Nanobody mutants at the surface of PHLDB1

The starting design is a nanobody modelled against part of human Pleckstrin homology-like domain family B member 1 (PHLDB1), where it lies across a strand and a neighbouring helix.

Target sequence: SKVCRGYLVKMGGKIKSWKKRWFVFDRLKRTLSYYVDKHETKLKGVIYFQAIEEVYYDHLRSAAKKRFFRFTMVTESPNPALTFCVKTHDRLYYMVAPSAEAMRIWMDVIVTGAE

Starting nanobody: EVQLVESGGGLVQPGGSLRLSCAASGFDFDLMFMSWVRQAPGKGLEWIGRITTRGSTNYNPSLKSLVTISRDNSKNTLYLQMNSLRAEDTATYYCARDIYFVKNPKTGETTVYMSVWGQGTTVTVSS

Folding the sequences together gives this model.
């Protein structure tokens, strides 16, 4: 309950392509970390809860009359309905959940962690 | 077509209780955060609270003691329970679909942007 683990597909930082990463949400450490794979031996990045400024449903964001275009022009999401975005001060993360159930879980934990 | 339909409003005496319902259709209700908002006559919109996809709630601090938000994903229905109602709670109550969460990193203040609103249900608190 304090930890949530699973694969998400995310847009890469340097090379702009969709990459599968193993994400670990840890409420006690207050981090959302991601690794190359489920063995958790090669850390690729860390998102600290206090750095999270925005979380939103990507395909619906135009209805909020707010646009972020820094990375959206390069590659469309493989599944727009299951894509959510997390914005920190210096980066916009695009993440695609593998299922509706996964999306419900990740949205809940990320927003409640960032509060 | 995306629709939200509020119901359960009416006349209630001060100190009374009322439960409002919001029936959702045309979208995957289970995937969405939802909010309740209200508008008193001649006043602006006031956010009441939000419920996440898995039932975690966050309330307007000024209303927290009076309200409880719940949801039944199997029925695509959002609920607002109101207790100890006062004349100032007279308003039209709306449910809304939350699509965008913003936190001010300096103050911690949270803003939620909503899409799709119902027509509302009117609650009148009067003796």
């Amino acid at each position: 309950s304090k930890v949530c683990r699973g694969y998400l597909v995310k847009m890469g930082g340097k090379i702009k392509s969709w990459k599968k990463r193993w994400f670990v949400f840890d409420r006690l450490k207050r981090t959302l970390s991601y690794y190359v794979d489920k063995h958790e031996t090669k850390l690729k990045g860390v998102i600290y809860f206090q750095a999270i400024e925005e979380v939103y449903y990507d395909h619906l964001r135009s209805a909020a009359k707010k646009r972020f275009f820094r990375f959206t022009m390069v590659t469309e999401s493989p599944n727009p309905a299951l894509t959510f975005c997390v914005k920190t001060h210096d980066r916009l993360y695009y993440m695609v959940a593998p299922s509706a159930e996964a999306m419900r879980i990740w949205m809940d934990v990320i927003v409640t962690g960032a509060e | 077509e995306v629709q939200l339909v509020e119901s359960g409003g009416g006349l209630v005496q001060p100190g009374g209780s009322l439960r409002l319902s919001c029936a959702a259709s045309g979208f995957d209700f289970d995937l969405m955060f939802m909010s309740w908002v209200r508008q008193a006559p001649g006043k602006g919109l006031e956010w009441i609270g939000r419920i996440t996809t898995r039932g975690s709630t966050n309330y307007n601090p000024s209303l927290k003691s009076l309200v409880t938000i719940s949801r039944d994903n199997s029925k695509n229905t959002l609920y607002l329970q109101m207790n100890s109602l006062r004349a100032e709670d007279t308003a039209t109550y709306y449910c809304a679909r939350d699509i965008y969460f913003v936190k001010n990193p300096k103050t911690g203040e949270t803003t939620v942007y909503m899409s799709v609103w119902g027509q509302g249900t009117t609650v009148t608190v009067s003796s």

Residues are numbered sequentially along each chain, not by an antibody scheme. The binder's CDR3 pairs backbone to backbone with the target strand from Glu53 to Tyr57. CDR1 reaches from that strand to the helix bearing target Arg104, Asp108 and Val111, while CDR2 makes polar contacts with target Asp108 and Glu115. All structures and binding effects here are model predictions, and experiments might show something different. Each mutant alters the binder and is compared with the reference, the best design so far, which at first is the starting design.

1. Does mutating valine 112 to methionine, at a CDR3 position with no steady hold on the target, gain affinity? No, predicted affinity is about the same. Methionine finds no lasting partner either, which probably explains the result, and the reference stands.

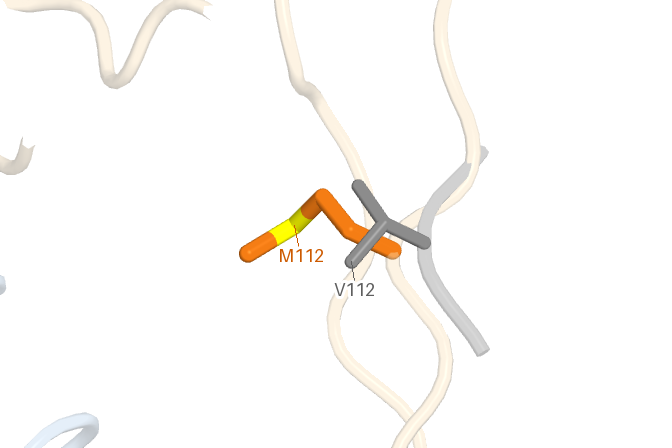
Valine 112 to methionine, with the old side chain gray and the new one orange; target residues, blue in other close-ups, are too distant to be drawn. Dashes in these pictures mark polar contacts in a single prediction; the text follows the consensus of the predictions, so the two can differ.

2. Does changing the same unengaged valine 112 to phenylalanine improve or worsen binding? Neither; it looks neutral in the model. The ring reaches target Val111, but with other contacts both gained and lost, this seems too little to matter. Valine stays.

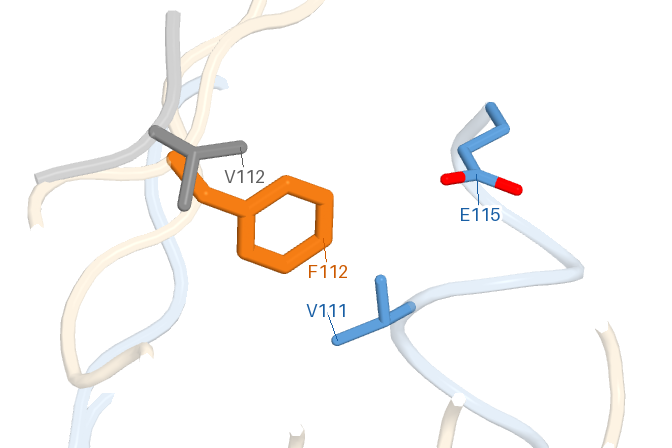
Valine 112 to phenylalanine, with target Val111 and Glu115.

3. Can tyrosine 113 to alanine, removing a CDR3 ring that only grazes target Ala64, be regarded as beneficial? No, it is predicted to be inconsequential. Alanine makes no stable contact, which suggests that the ring contributes little. The reference is unchanged.

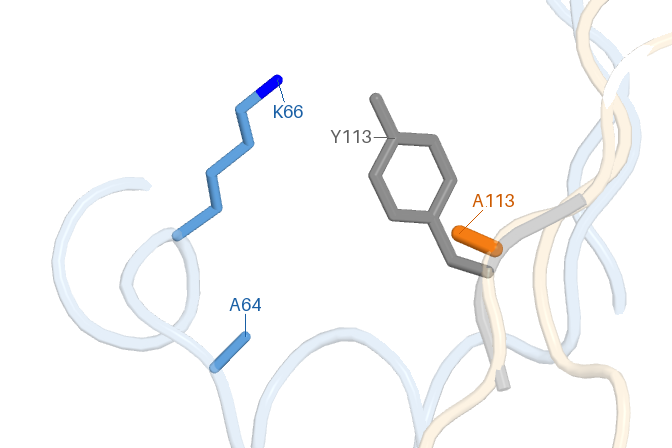
Tyrosine 113 to alanine, with target Ala64 and Lys66.

4. Does valine 112 to tryptophan, again replacing a side chain without a steady partner, raise, lower or preserve binding? It raises predicted binding greatly. Tryptophan rests against target Val111 on the helix. Phenylalanine reaches that residue without benefit, so the broader indole ring may cover this hydrophobic spot more fully. This mutant becomes the reference.

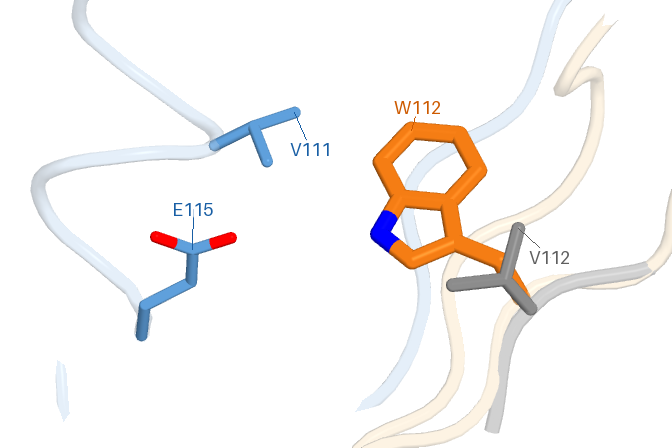
Valine 112 to tryptophan, with target Val111 and Glu115.

5. Which way does binding move with aspartate 30 to glutamate, leucine 31 to tyrosine and tyrosine 113 to valine? In CDR1, the aspartate forms a salt bridge with target Arg104, while the leucine sits against target Ala100 and Met103 and has a backbone hydrogen bond to Tyr57. Binder Tyr113 leans on target Ala64. Predicted binding moves sharply downward, and the nanobody can no longer be placed reliably. Tyrosine may be too bulky for the leucine's niche, but no single mutation can be blamed, and none is kept.

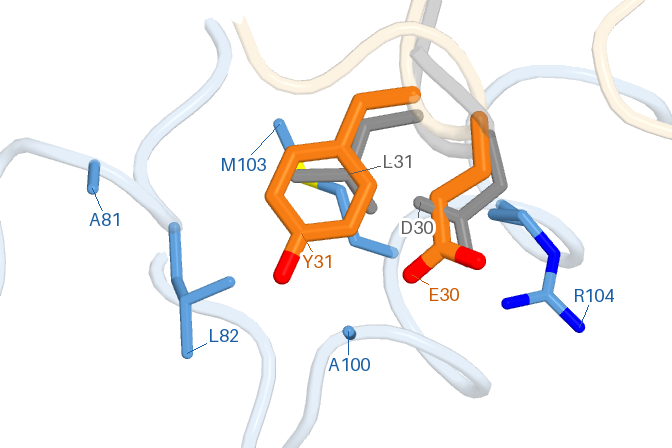
Leucine 31 to tyrosine and aspartate 30 to glutamate, with target Leu82, Ala100, Met103 and Arg104.

6. Is affinity gained by combining serine 56 to tyrosine, tyrosine 100 to tryptophan and serine 115 to histidine? The serines just brush target Asp108 and Ala63, respectively, while binder Tyr100 hydrogen-bonds to target Glu54 and lies against Tyr56 and Ala64. No, predicted affinity is much reduced. The new tyrosine meets target Asp108, the histidine skims target Leu60 and Ala64, and the tryptophan keeps target Glu54 and Tyr56 while reaching Arg61 and Lys65. These contacts do not explain the loss. The reference stays.

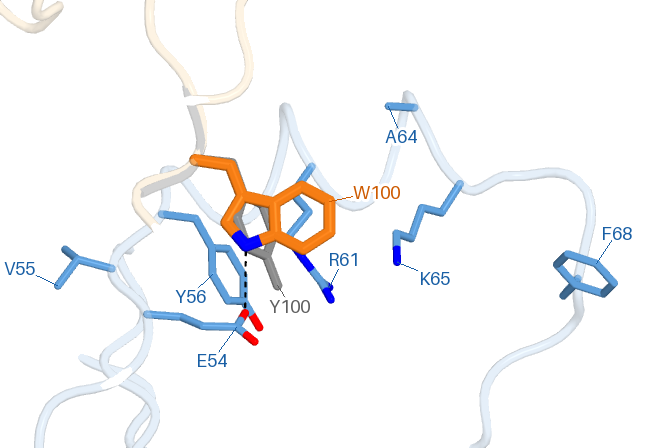
Tyrosine 100 to tryptophan, with target Glu54, Tyr56, Arg61, Ala64 and Lys65.

7. Do arginine 97 to tyrosine and proline 105 to arginine, both in CDR3, improve or worsen binding? The original arginine rests on target Leu60, and the proline lightly touches target Glu53. They worsen predicted binding severely. No trustworthy bound arrangement emerges, so the cause is uncertain, although either mutation could disturb the loop that pairs with the target strand. Both are dropped.

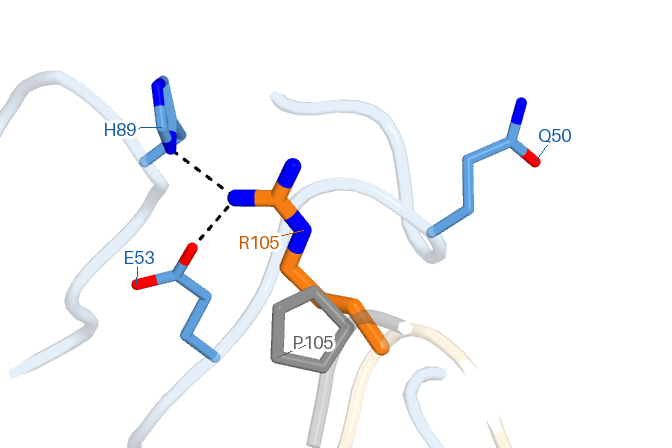
Proline 105 to arginine, with target Gln50, Glu53 and His89.

8. Can methionine 32 to tyrosine, phenylalanine 33 to tryptophan and serine 115 to aspartate be regarded as beneficial together? The methionine contacts target Tyr57 and Leu60, the phenylalanine covers target Met107, Asp108 and Val111, and the serine grazes target Ala63. Yes, the set is predicted to be beneficial. Binder Tyr32 keeps the methionine's partners and adds a hydrogen bond to target His59. Binder Trp33 spans helix and strand, touching target Met107, Val111, Val55 and Tyr57 and hydrogen-bonding to Asp108, while binder Asp115 stays peripheral. Rings that both pack and donate hydrogen bonds plausibly suit this partly polar surface, though the credit cannot be divided. All three mutations enter the reference.

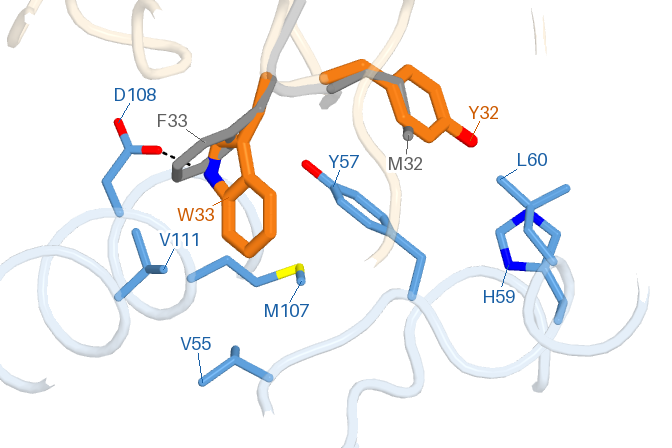
Phenylalanine 33 to tryptophan and methionine 32 to tyrosine, with target Val55, Tyr57, His59, Met107, Asp108 and Val111.

9. Do tyrosine 32 to methionine, threonine 52 to glycine and aspartate 115 to serine raise, lower or preserve binding? The tyrosine holds target Tyr57, His59 and Leu60, the CDR2 threonine sits against target Asp108, and the aspartate skims target Leu60 and Ala63. They lower predicted binding greatly. Methionine lacks the bond to target His59, glycine has no steady contact, and serine only brushes target Ala63. Binder Trp33 also loses its packing against the strand, which hints that it depends on nearby side chains for support. The reference is retained.

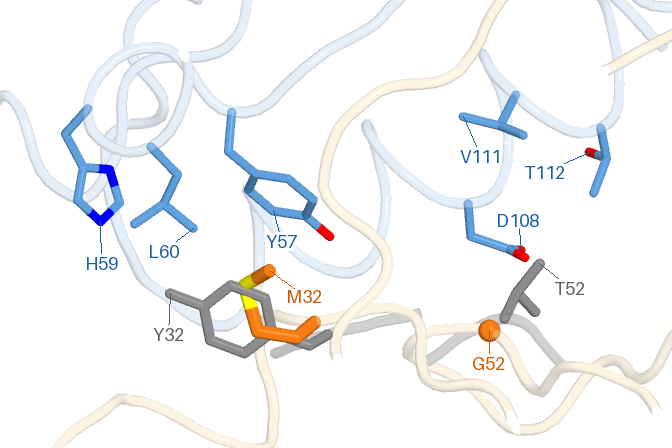
Tyrosine 32 to methionine and threonine 52 to glycine, with target Tyr57, His59, Leu60 and Asp108.

10. In which direction does binding change with threonine 52 to serine alone, trimming the side chain that meets target Asp108? Steeply downward, the model predicts, and it finds no dependable placement for the nanobody. Serine keeps the hydroxyl but lacks the methyl group, so threonine's branched shape probably matters for packing or for steadying CDR2. That reading also fits the glycine mutant. Threonine stays.

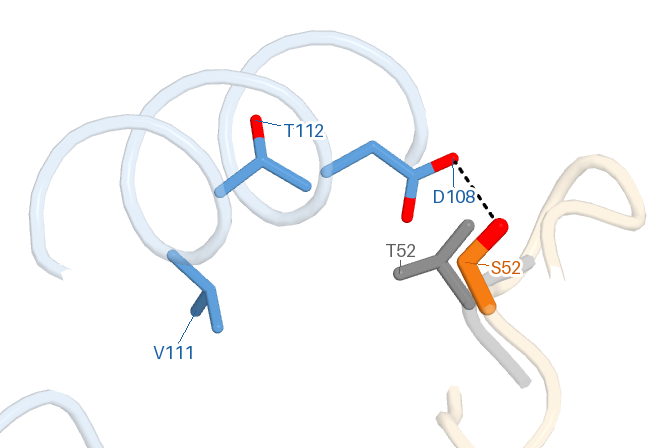
Threonine 52 to serine, with target Asp108, Val111 and Thr112.

11. Is there an affinity gain from tyrosine 32 to methionine with aspartate 115 to glutamate? The tyrosine bonds to target His59 and lies on Tyr57 and Leu60, whereas the aspartate hardly reaches the target. No, predicted affinity falls heavily, and the modelled complex is too uncertain to show contacts. Both mutants that restore binder Met32 fare badly, which suggests that the tyrosine matters, although neither isolates it. The pair is discarded.

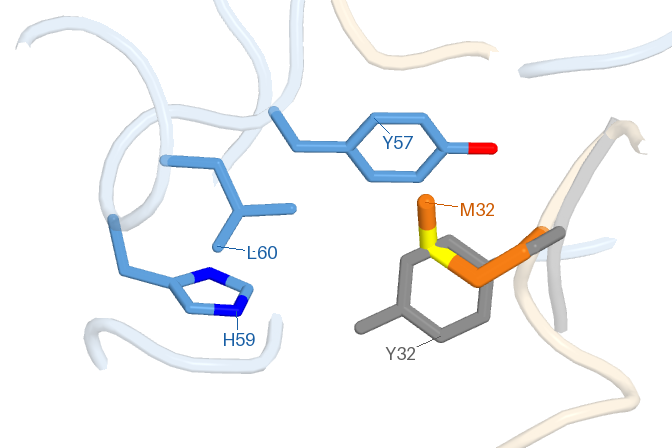
Tyrosine 32 to methionine, with target Tyr57, His59 and Leu60.

12. Does tyrosine 100 to lysine improve or worsen binding? In the reference, this CDR3 tyrosine hydrogen-bonds to target Glu54 and contacts target Tyr56, Ala64 and Lys65. The mutation improves predicted binding. Lysine still lies along target Glu54 and Tyr56 and now forms a salt bridge with the glutamate. A positive charge on a flexible chain seems to suit this acidic spot better than a neutral ring does. This mutant becomes the reference.

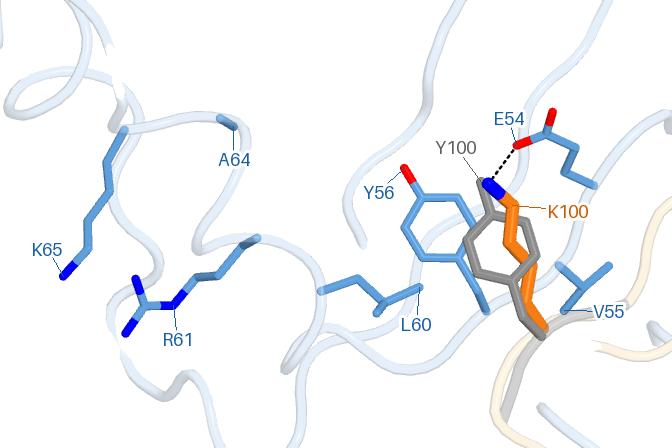
Tyrosine 100 to lysine, with target Glu54, Tyr56, Ala64 and Lys65.

13. Can tryptophan 33 to isoleucine, lysine 100 to isoleucine and tryptophan 112 to asparagine be considered helpful? Binder Trp33 bridges the target's strand and helix, the lysine pairs with target Glu54, and binder Trp112 covers target Val111. No, the combination is predicted to be highly detrimental. Binder Ile33 retains only target Val111 and a backbone bond to Tyr57, binder Ile100 touches target Tyr56 and Arg61 without a salt bridge, and the asparagine has no lasting partner. Lost hydrophobic cover and lost charge pairing probably both contribute. The reference stands.

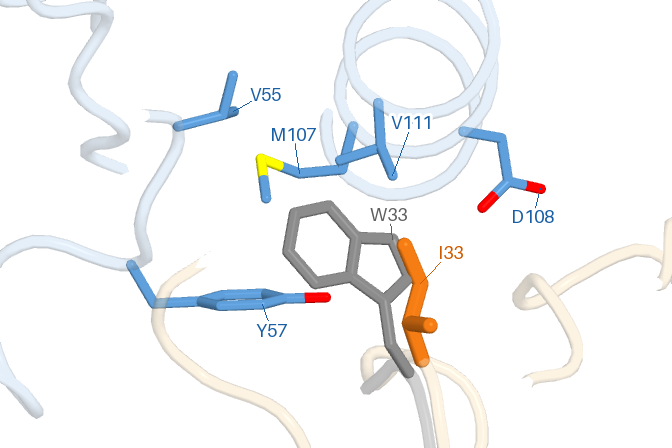
Tryptophan 33 to isoleucine, with target Val55, Tyr57, Met107, Asp108 and Val111.

14. Does phenylalanine 101 to leucine raise, lower or preserve binding? This CDR3 residue pairs its backbone with target Val55 and sets its ring among target Val55, Val111, Ala114 and Glu115. The mutation lowers predicted binding by a wide margin. Leucine keeps the backbone bond but packs only against target Val111, and binder Asn58 loses its hydrogen bond to target Glu115. The smaller side chain apparently underfills the space between strand and helix, and phenylalanine stays.

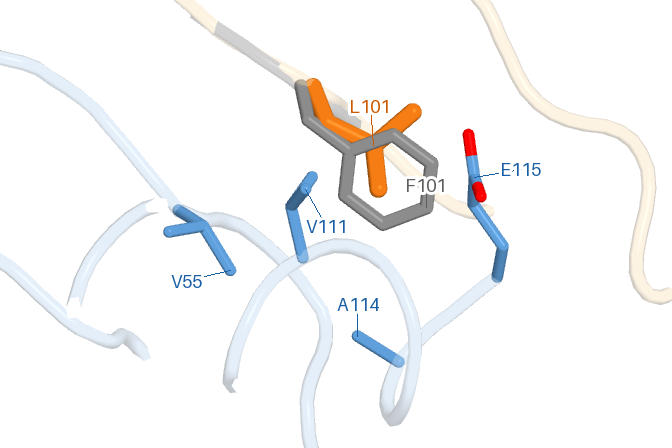
Phenylalanine 101 to leucine, with target Val55, Val111, Ala114 and Glu115.

The best design overall is mutant 12, which has a confidently modelled interface and is predicted to bind far better than the start. It carries methionine 32 to tyrosine, phenylalanine 33 to tryptophan, tyrosine 100 to lysine, valine 112 to tryptophan and serine 115 to aspartate.

Final nanobody: EVQLVESGGGLVQPGGSLRLSCAASGFDFDLYWMSWVRQAPGKGLEWIGRITTRGSTNYNPSLKSLVTISRDNSKNTLYLQMNSLRAEDTATYYCARDIKFVKNPKTGETTWYMDVWGQGTTVTVSS

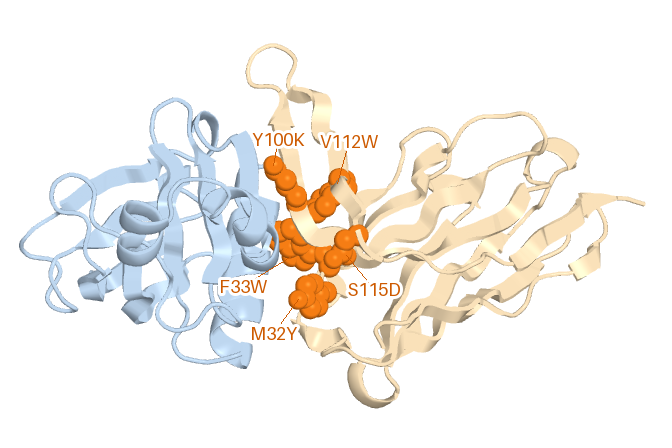
The whole final complex, with the target pale blue, the binder pale orange and the side chains that differ from the start as orange spheres.

Against this target, the predictions favor a binder that pairs with the exposed strand through the backbone at positions 99, 101 and 103, and surrounds target Val111 with large aromatic side chains: Trp33, Phe101 and Trp112. The last two are supported by single mutations, whereas Trp33 is tested only in combination. Around this core, they favor lysine at binder position 100 facing target Glu54, threonine at 52 against target Asp108 and, less certainly, tyrosine at 32 reaching target His59. Binder Arg50 and Arg54 form salt bridges with target Glu115 and Asp108, although no mutant tests them.

The predictions disfavor trimming binder Thr52 or Phe101, even by conservative replacements. Added bulk is no general remedy, since the combinations with larger side chains at binder positions 30 and 31, at 56, 100 and 115, or at 105 all fare badly. Size appears to help where it covers the hydrophobic surface between strand and helix, with the acidic residues at its rim met by positive charges or hydrogen-bond donors.